# Fitting a Nanobody to a Deazaflavin-Dependent Oxidoreductase

The target is a deazaflavin-dependent oxidoreductase of the nitroreductase family, from an Actinomycetes bacterium; the sequence shown may be one domain of it. The binder is a nanobody, a single antibody domain that grips mainly through three loops, CDR1 to CDR3. Both chains are numbered sequentially.

Target sequence: MAKADRGPAWRLTTKGRKSGERRHTMVTPVTIDETDYLVAPYGAVNWVLNLRASDRATLVRGRATSRVKAVEVHGEEAGRALARYYHENEKYVAEFFDLAQHPTIIDFTRVVERYPVFRVEHPM

Starting nanobody: QVQLVETGGGLVQPGGSLRLSCTASGFTFDDYYMTWYRQAPGKQRELVAVIESEGGRSNYTDSVRGRFTISRDNTKNMVYLQMNSLKPEDTAVYYCNVPFSDSWGQGTQVTVSS

Structure prediction before any mutation:
Amino acid sequence: MAKADRGPAWRLTTKGRKSGERRHTMVTPVTIDETDYLVAPYGAVNWVLNLRASDRATLVRGRATSRVKAVEVHGEEAGRALARYYHENEKYVAEFFDLAQHPTIIDFTRVVERYPVFRVEHPM
Amino acid sequence: QVQLVETGGGLVQPGGSLRLSCTASGFTFDDYYMTWYRQAPGKQRELVAVIESEGGRSNYTDSVRGRFTISRDNTKNMVYLQMNSLKPEDTAVYYCNVPFSDSWGQGTQVTVSS
């Protein structure tokens, strides 16, 4: 199971907010205390806008497919997720973030509105 | 494996234009963001532009916003960077990439000089 999920990227499928058609993009979720978060390091791009319009999505990791609800989060919860995302992916993303050399949780919470964050909720 | 080939660089006078091209292979191109980076001599590689997988939205660093345009053609697995109003400080080797890849092409040199 773990070998099939070796890459950090998952395939996110959202409903196009204008077309209604399925839209695909690769994302790199982070996990805090068994809760997955989707982070948009490039701002409010189309998958963000699609999730804001319809919070249902599909996530594919290797051969595993999950139908999920993605709820936009803000404040300290979003800041913690953004901080985890930054530190796990620092090699690839650090210079895109406008942050101090040793950013704190307060720094991430301050900028979180520029980097939308969604909590992944699995159906009950 | 990811392979990236950048072309279209050259020598141009200040105020001029260039269009860079990138051919990508080794991954499902349609599903990924694509990016342009640049690296000037003695400086770190910096992000220039990013475009989402469907080509609808893009973002830029402040130094190039309004002058550069990233675009893509998913039928050809290509990404482009149209560079207008070029300045000497745009002189760099330009690279395309897919996020989180450690694989880099050779890049294409852009030189803006009288």

All structures and all effects on binding described here were computed by a prediction model; none was measured in a laboratory.

The modelled site combined a target strand (Arg23 to Met26), a loop running into a helix (Tyr42 to Trp47) and a second helix (Tyr85 to Phe96). CDR1 lay by the strand, CDR2 spanned the strand and the Tyr42 to Trp47 segment, and CDR3 met the second helix. Each variant was compared with the parent, the best design so far, and replaced it only if predicted to bind better.

## CDR2 and the Tip of CDR3

The first variant combined valine 50 to methionine, glutamate 52 to asparagine, proline 99 to tyrosine and phenylalanine 100 to methionine. Together they were predicted to destabilize the complex with the target. In the parent, Glu52 hydrogen-bonded to target Asn46, Val50 packed on Tyr42, and Phe100 covered Thr28, Asn89, Tyr92 and Val93. The new side chains could not be placed reliably. Asparagine's shorter reach may have weakened the Asn46 contacts, but no single substitution can be blamed.

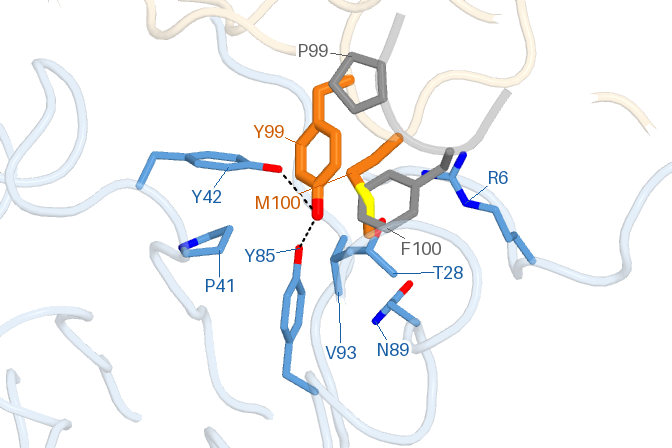
Phenylalanine 100 to methionine and proline 99 to tyrosine near target Tyr42, Asn89 and Val93, with the old side chains gray, the new ones orange and the target's residues blue. In every panel, a dashed line is a polar contact in that particular model; the description keeps to bonds found in a majority of the models.

The next variant carried tyrosine 33 to arginine, serine 53 to threonine, arginine 57 to tyrosine and aspartate 102 to tyrosine. Relative to the parent, it was predicted to bind much worse. Tyr33 had packed on target Tyr42, Val45 and Trp47, Ser53 had touched Thr25, and Asp102 had formed a salt bridge with Lys91. Arg57 had sat near the like-charged Arg17. The new contacts remained uncertain; losing the negative charge opposite Lys91 was one likely cost among several possible ones.

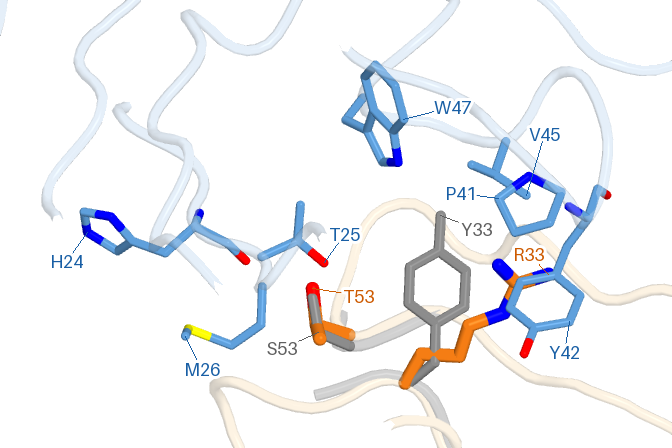
Tyrosine 33 to arginine and serine 53 to threonine, laid onto the parent's pose beside target Thr25, Tyr42 and Trp47.

Glycine 56 to asparagine was then paired with proline 99 to asparagine. With both made, binding to the target was predicted to be far poorer. Gly56, in CDR2, had no steady target contact, and Pro99, in CDR3, only grazed Tyr42. These contacts do not explain so large a loss, and the model gave no dependable view of the replacements.

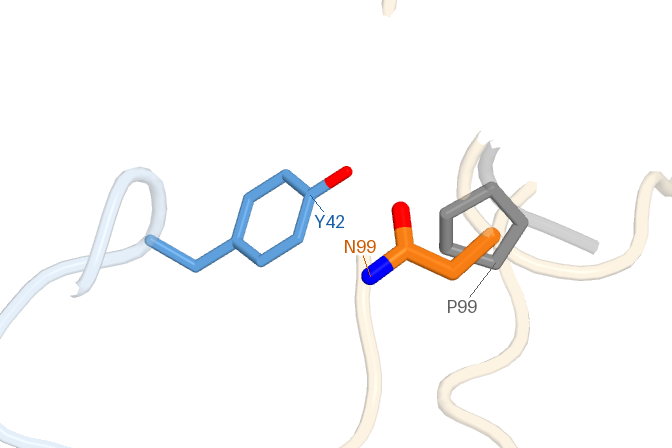
Proline 99 to asparagine, laid onto the parent's pose beside target Tyr42.

## The CDR3 Contact with the Second Helix

Phenylalanine 100 to leucine was made alone. It was predicted to destabilize the complex with the target. The parent's ring packed on Thr28, Asn89, Tyr92 and Val93. Leucine is also hydrophobic, but it is smaller and not aromatic, so it probably covered this patch less well, although its exact position was unclear.

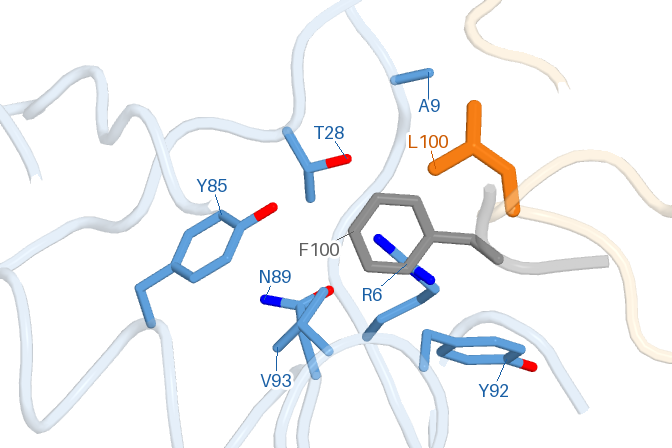
Phenylalanine 100 to leucine near target Thr28, Asn89, Tyr92 and Val93.

Another variant joined proline 99 to asparagine with aspartate 102 to serine. Relative to the parent, it was predicted to bind worse. Asp102 had paired with target Lys91 and both hydrogen-bonded to and packed on Tyr92. Serine has no charge to offer Lys91, a plausible reason for the loss, though the change at position 99 may have contributed. Neither new side chain was confidently positioned.

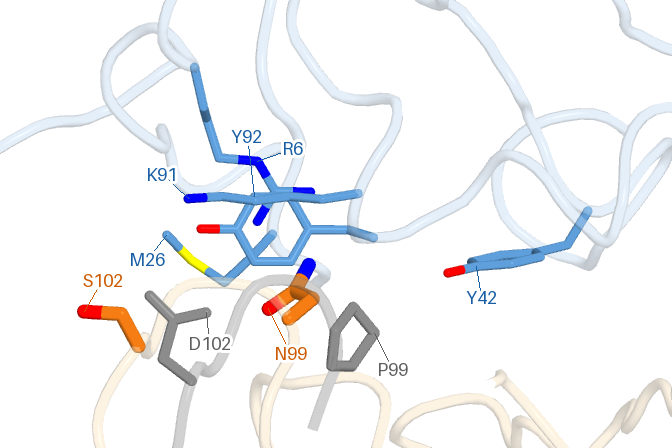
Aspartate 102 to serine and proline 99 to asparagine near target Tyr42, Lys91 and Tyr92.

Four substitutions came next: tyrosine 32 to leucine, phenylalanine 100 to leucine, serine 101 to glycine and aspartate 102 to proline. If they were made, binding to the target was predicted to be far poorer. Tyr32 had packed on target Met26, while Ser101 had made only marginal contact with Tyr92. Uncharged proline could not replace the salt bridge to Lys91, which probably contributed, but the four effects cannot be separated.

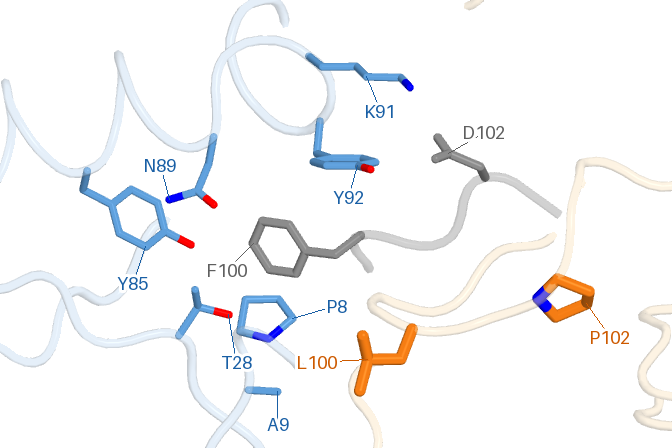
Phenylalanine 100 to leucine and aspartate 102 to proline, laid onto the parent's pose near target Asn89, Lys91 and Tyr92.

Aspartate 102 to tyrosine was examined by itself. It was predicted to destabilize the complex with the target strongly. Here the effect belonged to one position: tyrosine could offer an aromatic ring to Tyr92 but no negative charge to Lys91. The lost charge pairing is the likeliest reason, although the tyrosine's own contacts were not resolved.

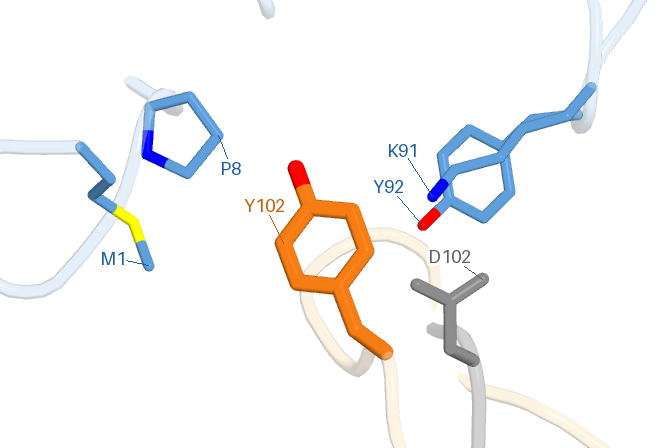
Aspartate 102 to tyrosine near target Lys91 and Tyr92.

Proline 99 to lysine was also a single substitution. Relative to the parent, it was predicted to bind worse. Because Pro99 barely met target Tyr42, lost contact hardly accounts for the result. A long, charged side chain may simply have suited this spot poorly; its modelled placement was too uncertain to say more.

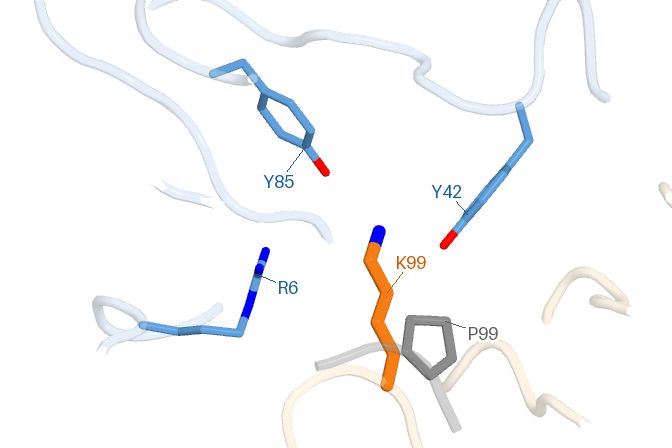
Proline 99 to lysine near target Arg6, Tyr42 and Tyr85.

## CDR1 and Glycine 56

In CDR1, aspartate 31 to glutamate was combined with tyrosine 32 to glycine. With these made, binding to the target was predicted to be poorer. Asp31 had formed a salt bridge with target Arg11 and a backbone-to-backbone hydrogen bond with Met26, on which Tyr32 also packed. Glutamate kept the charge, whereas glycine removed a whole ring, so lost packing at position 32 may have mattered more. The new arrangement was not settled.

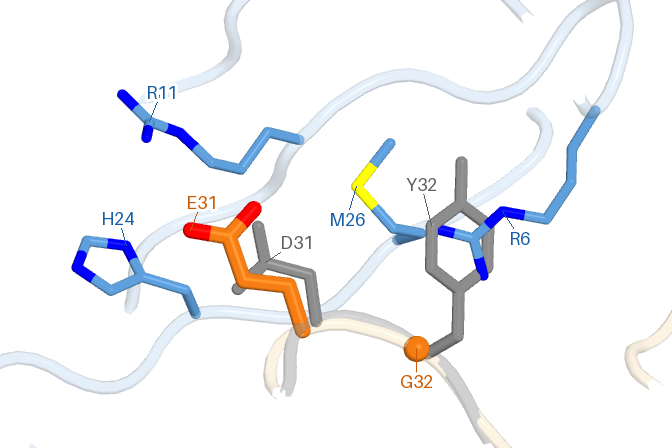
Aspartate 31 to glutamate and tyrosine 32 to glycine near target Arg11, His24 and Met26.

Glycine 56 to serine was made alone. It was predicted to destabilize the complex with the target. The parent's Gly56 made no steady contact and serine's position was unreliable, so the contacts offer no explanation. Glycine's unusual backbone freedom may have been useful there.

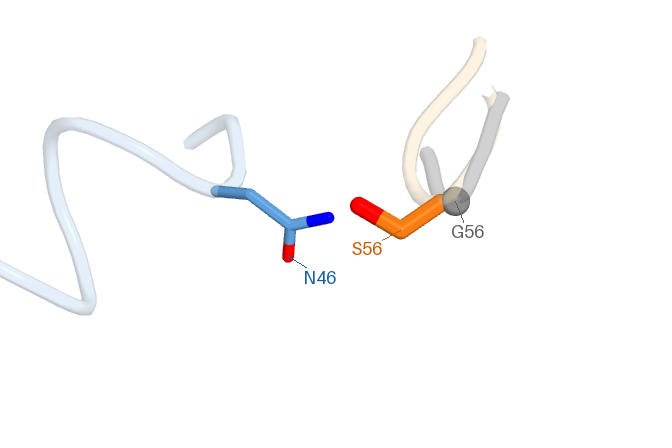
Glycine 56 to serine, laid onto the parent's pose beside target Asn46.

The same serine was then paired with tyrosine 33 to phenylalanine. Relative to the parent, this variant was predicted to bind worse. Phenylalanine lacks the hydroxyl needed for Tyr33's side-chain hydrogen bond to target Trp47. Yet serine 56 alone had already been unfavorable, so the cost of phenylalanine, if any, was not isolated.

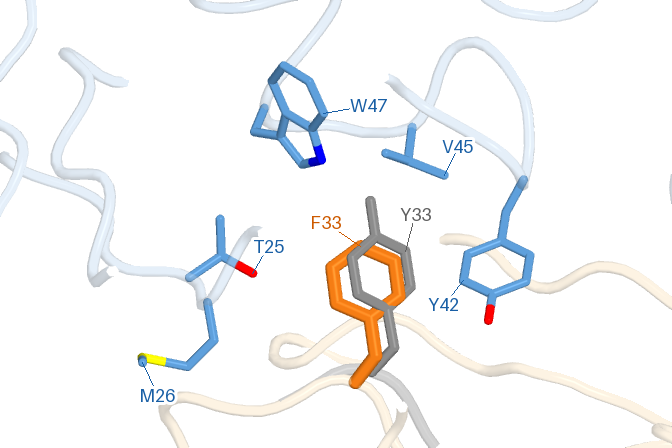
Tyrosine 33 to phenylalanine near target Tyr42, Val45 and Trp47.

## The Hydrophobic Contacts of CDR1 and CDR2

Valine 50 to leucine was a single substitution in CDR2. With it made, binding to the target was predicted to be far better, and this variant became the parent. Valine had packed on target Tyr42 alone; leucine packed on both Tyr42 and Phe96, probably because it is larger. Glu52 also gained packing on Val45. The gain came despite lost hydrogen bonds from Tyr33 to Trp47 and from Ser53 and Glu54 to the backbone of His24.

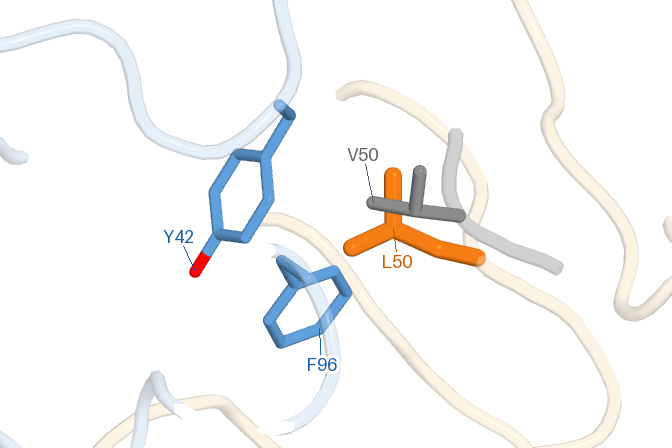
Valine 50 to leucine near target Tyr42 and Phe96.

On that parent, tyrosine 32 to tryptophan was joined with tyrosine 33 to phenylalanine. Together they were predicted to stabilize the complex with the target strongly, and the variant became the new parent. Tryptophan kept the packing on Met26 and added Ala4 and Ala9, consistent with its larger surface. Phenylalanine still packed on Tyr42 and Val45; the hydrogen bond to Trp47 was already absent. The pair was not separated.

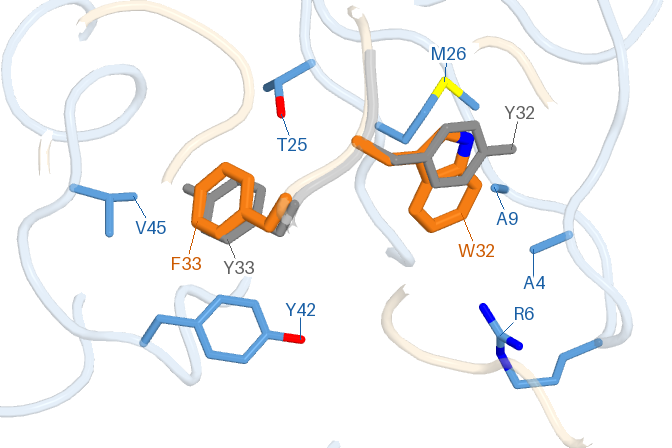
Tyrosine 32 to tryptophan and tyrosine 33 to phenylalanine near target Ala9, Met26, Tyr42 and Val45.

Next came aspartate 31 to leucine, glutamate 54 to aspartate, arginine 57 to serine and proline 99 to valine. Relative to the parent, this variant was predicted to bind better, and it was carried forward. Leu31 gave up the salt bridge with target Arg11 but packed on Arg11, His24 and Met26. Asp54 kept the salt bridge with Arg23, and Val99 still packed on Tyr42. Ser57 packed on Val45 and hydrogen-bonded to Asn46. Removing Arg57's positive charge from near Arg17 may have helped, but the four contributions remain mixed.

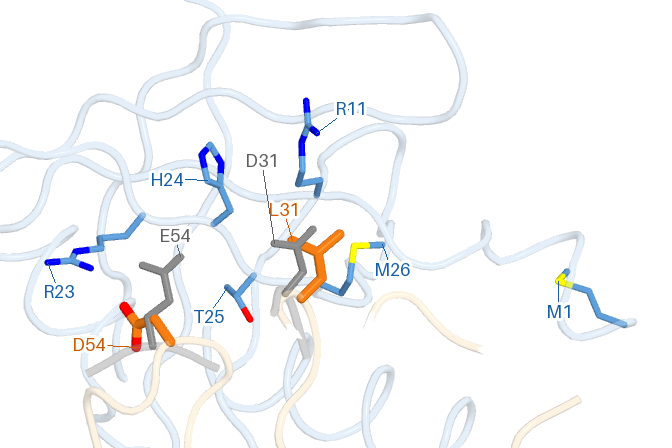
Aspartate 31 to leucine and glutamate 54 to aspartate near target Arg11, Arg23, His24 and Met26.

## CDR3 and Its Neighbors

Serine 101 to leucine was combined with aspartate 102 to tryptophan. If these were made, binding to the target was predicted to be far poorer. Trp102 packed on Lys91 and Tyr92, but the salt bridge and the hydrogen bond to Tyr92 disappeared. Packing apparently did not make up for the missing charge. Nearby, framework residue Tyr37 lost its contacts with target Glu95, while Leu47 gained some.

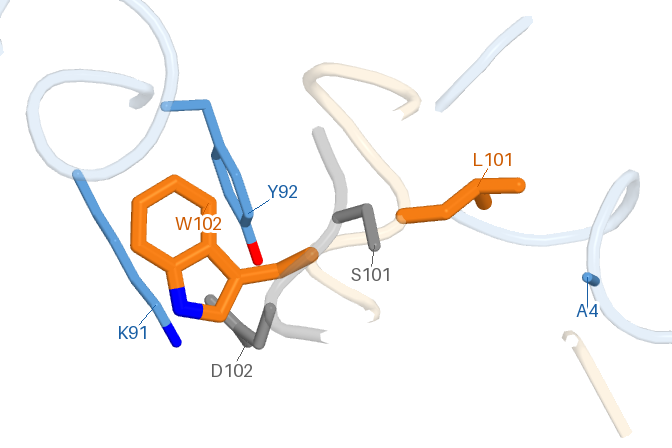
Aspartate 102 to tryptophan and serine 101 to leucine near target Ala4, Lys91 and Tyr92.

Another variant carried leucine 50 to tyrosine, serine 53 to tyrosine, valine 99 to phenylalanine and serine 101 to aspartate. Together they were predicted to destabilize the complex with the target strongly. Leu50 had packed on Tyr42 and Phe96, Ser53 had met Thr25, and Val99 had packed on Tyr42. Three bulky rings may have crowded the interface, but their placement was unresolved and the cause cannot be assigned.

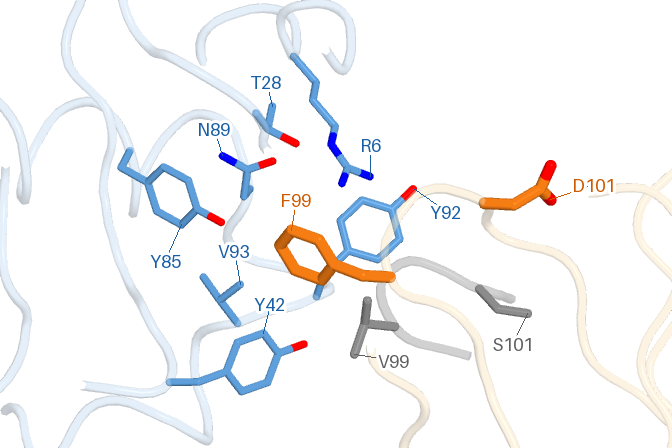
Valine 99 to phenylalanine and serine 101 to aspartate near target Tyr42, Asn89 and Tyr92.

Serine 57 to aspartate, valine 99 to phenylalanine, phenylalanine 100 to isoleucine and serine 101 to arginine followed. Relative to the parent, this variant was predicted to bind much worse. The whole pose shifted. Phe99 took up packing on Asn89, Tyr92 and Val93, leaving Ile100 with little contact; Asp57 lost its hydrogen bonds to Asn46, and Leu50 lost Phe96. Moving the aromatic ring one position along may have disturbed the fit, though four changes were involved.

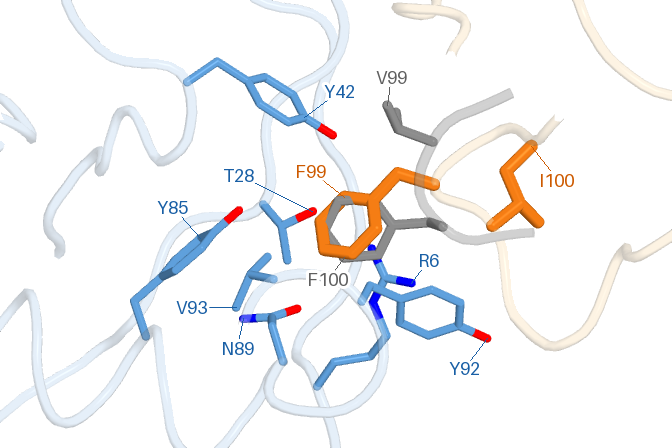
Valine 99 to phenylalanine and phenylalanine 100 to isoleucine near target Arg6, Asn89, Tyr92 and Val93.

Serine 53 to asparagine was paired with phenylalanine 100 to methionine. With both made, binding to the target was predicted to be comparable, so the parent was kept. Asn53 retained the hydrogen bond to Thr25 and added one to the backbone of His24. Met100 packed on Thr28, Asn89 and Tyr92 but not Val93. Methionine's long, flexible, hydrophobic chain may have covered much of the ring's patch, though a gain at position 53 could have masked a loss.

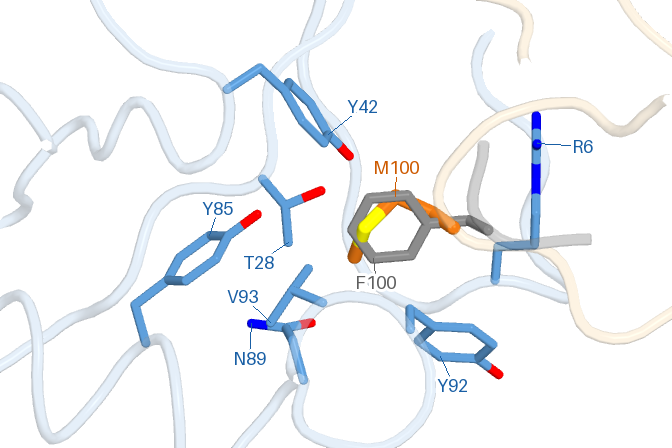
Phenylalanine 100 to methionine near target Thr28, Asn89, Tyr92 and Val93.

The best design overall was therefore the parent of these last variants, with Leu31, Trp32, Phe33, Leu50, Asp54, Ser57 and Val99. It was predicted to bind far better than the starting nanobody.

Best design: QVQLVETGGGLVQPGGSLRLSCTASGFTFDLWFMTWYRQAPGKQRELVALIESDGGSSNYTDSVRGRFTISRDNTKNMVYLQMNSLKPEDTAVYYCNVVFSDSWGQGTQVTVSS

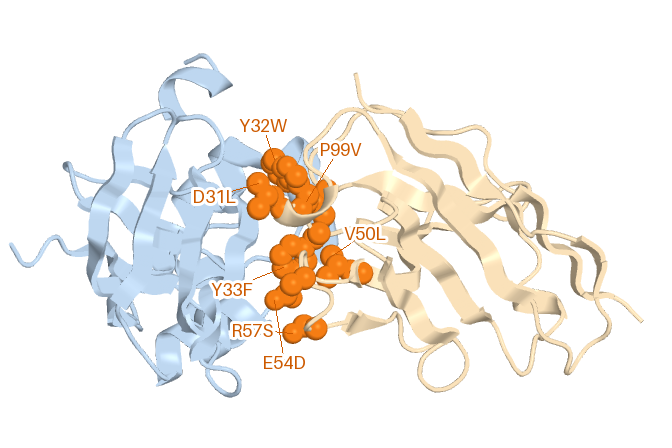
The whole complex, with the target pale blue, the binder pale orange and the side chains that differ from the start shown as orange spheres.

## What This Target Wants from a Binder

The clearest lessons come from single substitutions. The predictions favor leucine at binder position 50, where it reaches target Tyr42 and Phe96. They favor aspartate at 102, facing Lys91 and Tyr92: every replacement accompanied a loss, and tyrosine alone was strongly unfavorable. Phenylalanine suits position 100 better than leucine; methionine is less settled. Glycine is favored at 56, for reasons the contacts do not show.

Other lessons are tied to combinations. Large aromatic residues at 32 and 33 appear to suit Met26 and the Tyr42 to Val45 region. Leucine at 31, a short acid at 54 facing Arg23, and serine at 57 beside Asn46 belong to a favorable set, as does compact, hydrophobic valine at 99. Lysine at 99 was unfavorable alone, and asparagine, tyrosine and phenylalanine there appeared only in losing variants. At 53, serine is a sound default and asparagine may be tolerated.

In short, the predictions favor hydrophobic packing toward Met26, Tyr42 and Phe96, an acid facing each of Arg23 and Lys91, and caution about adding bulk or charge at the tip of CDR3.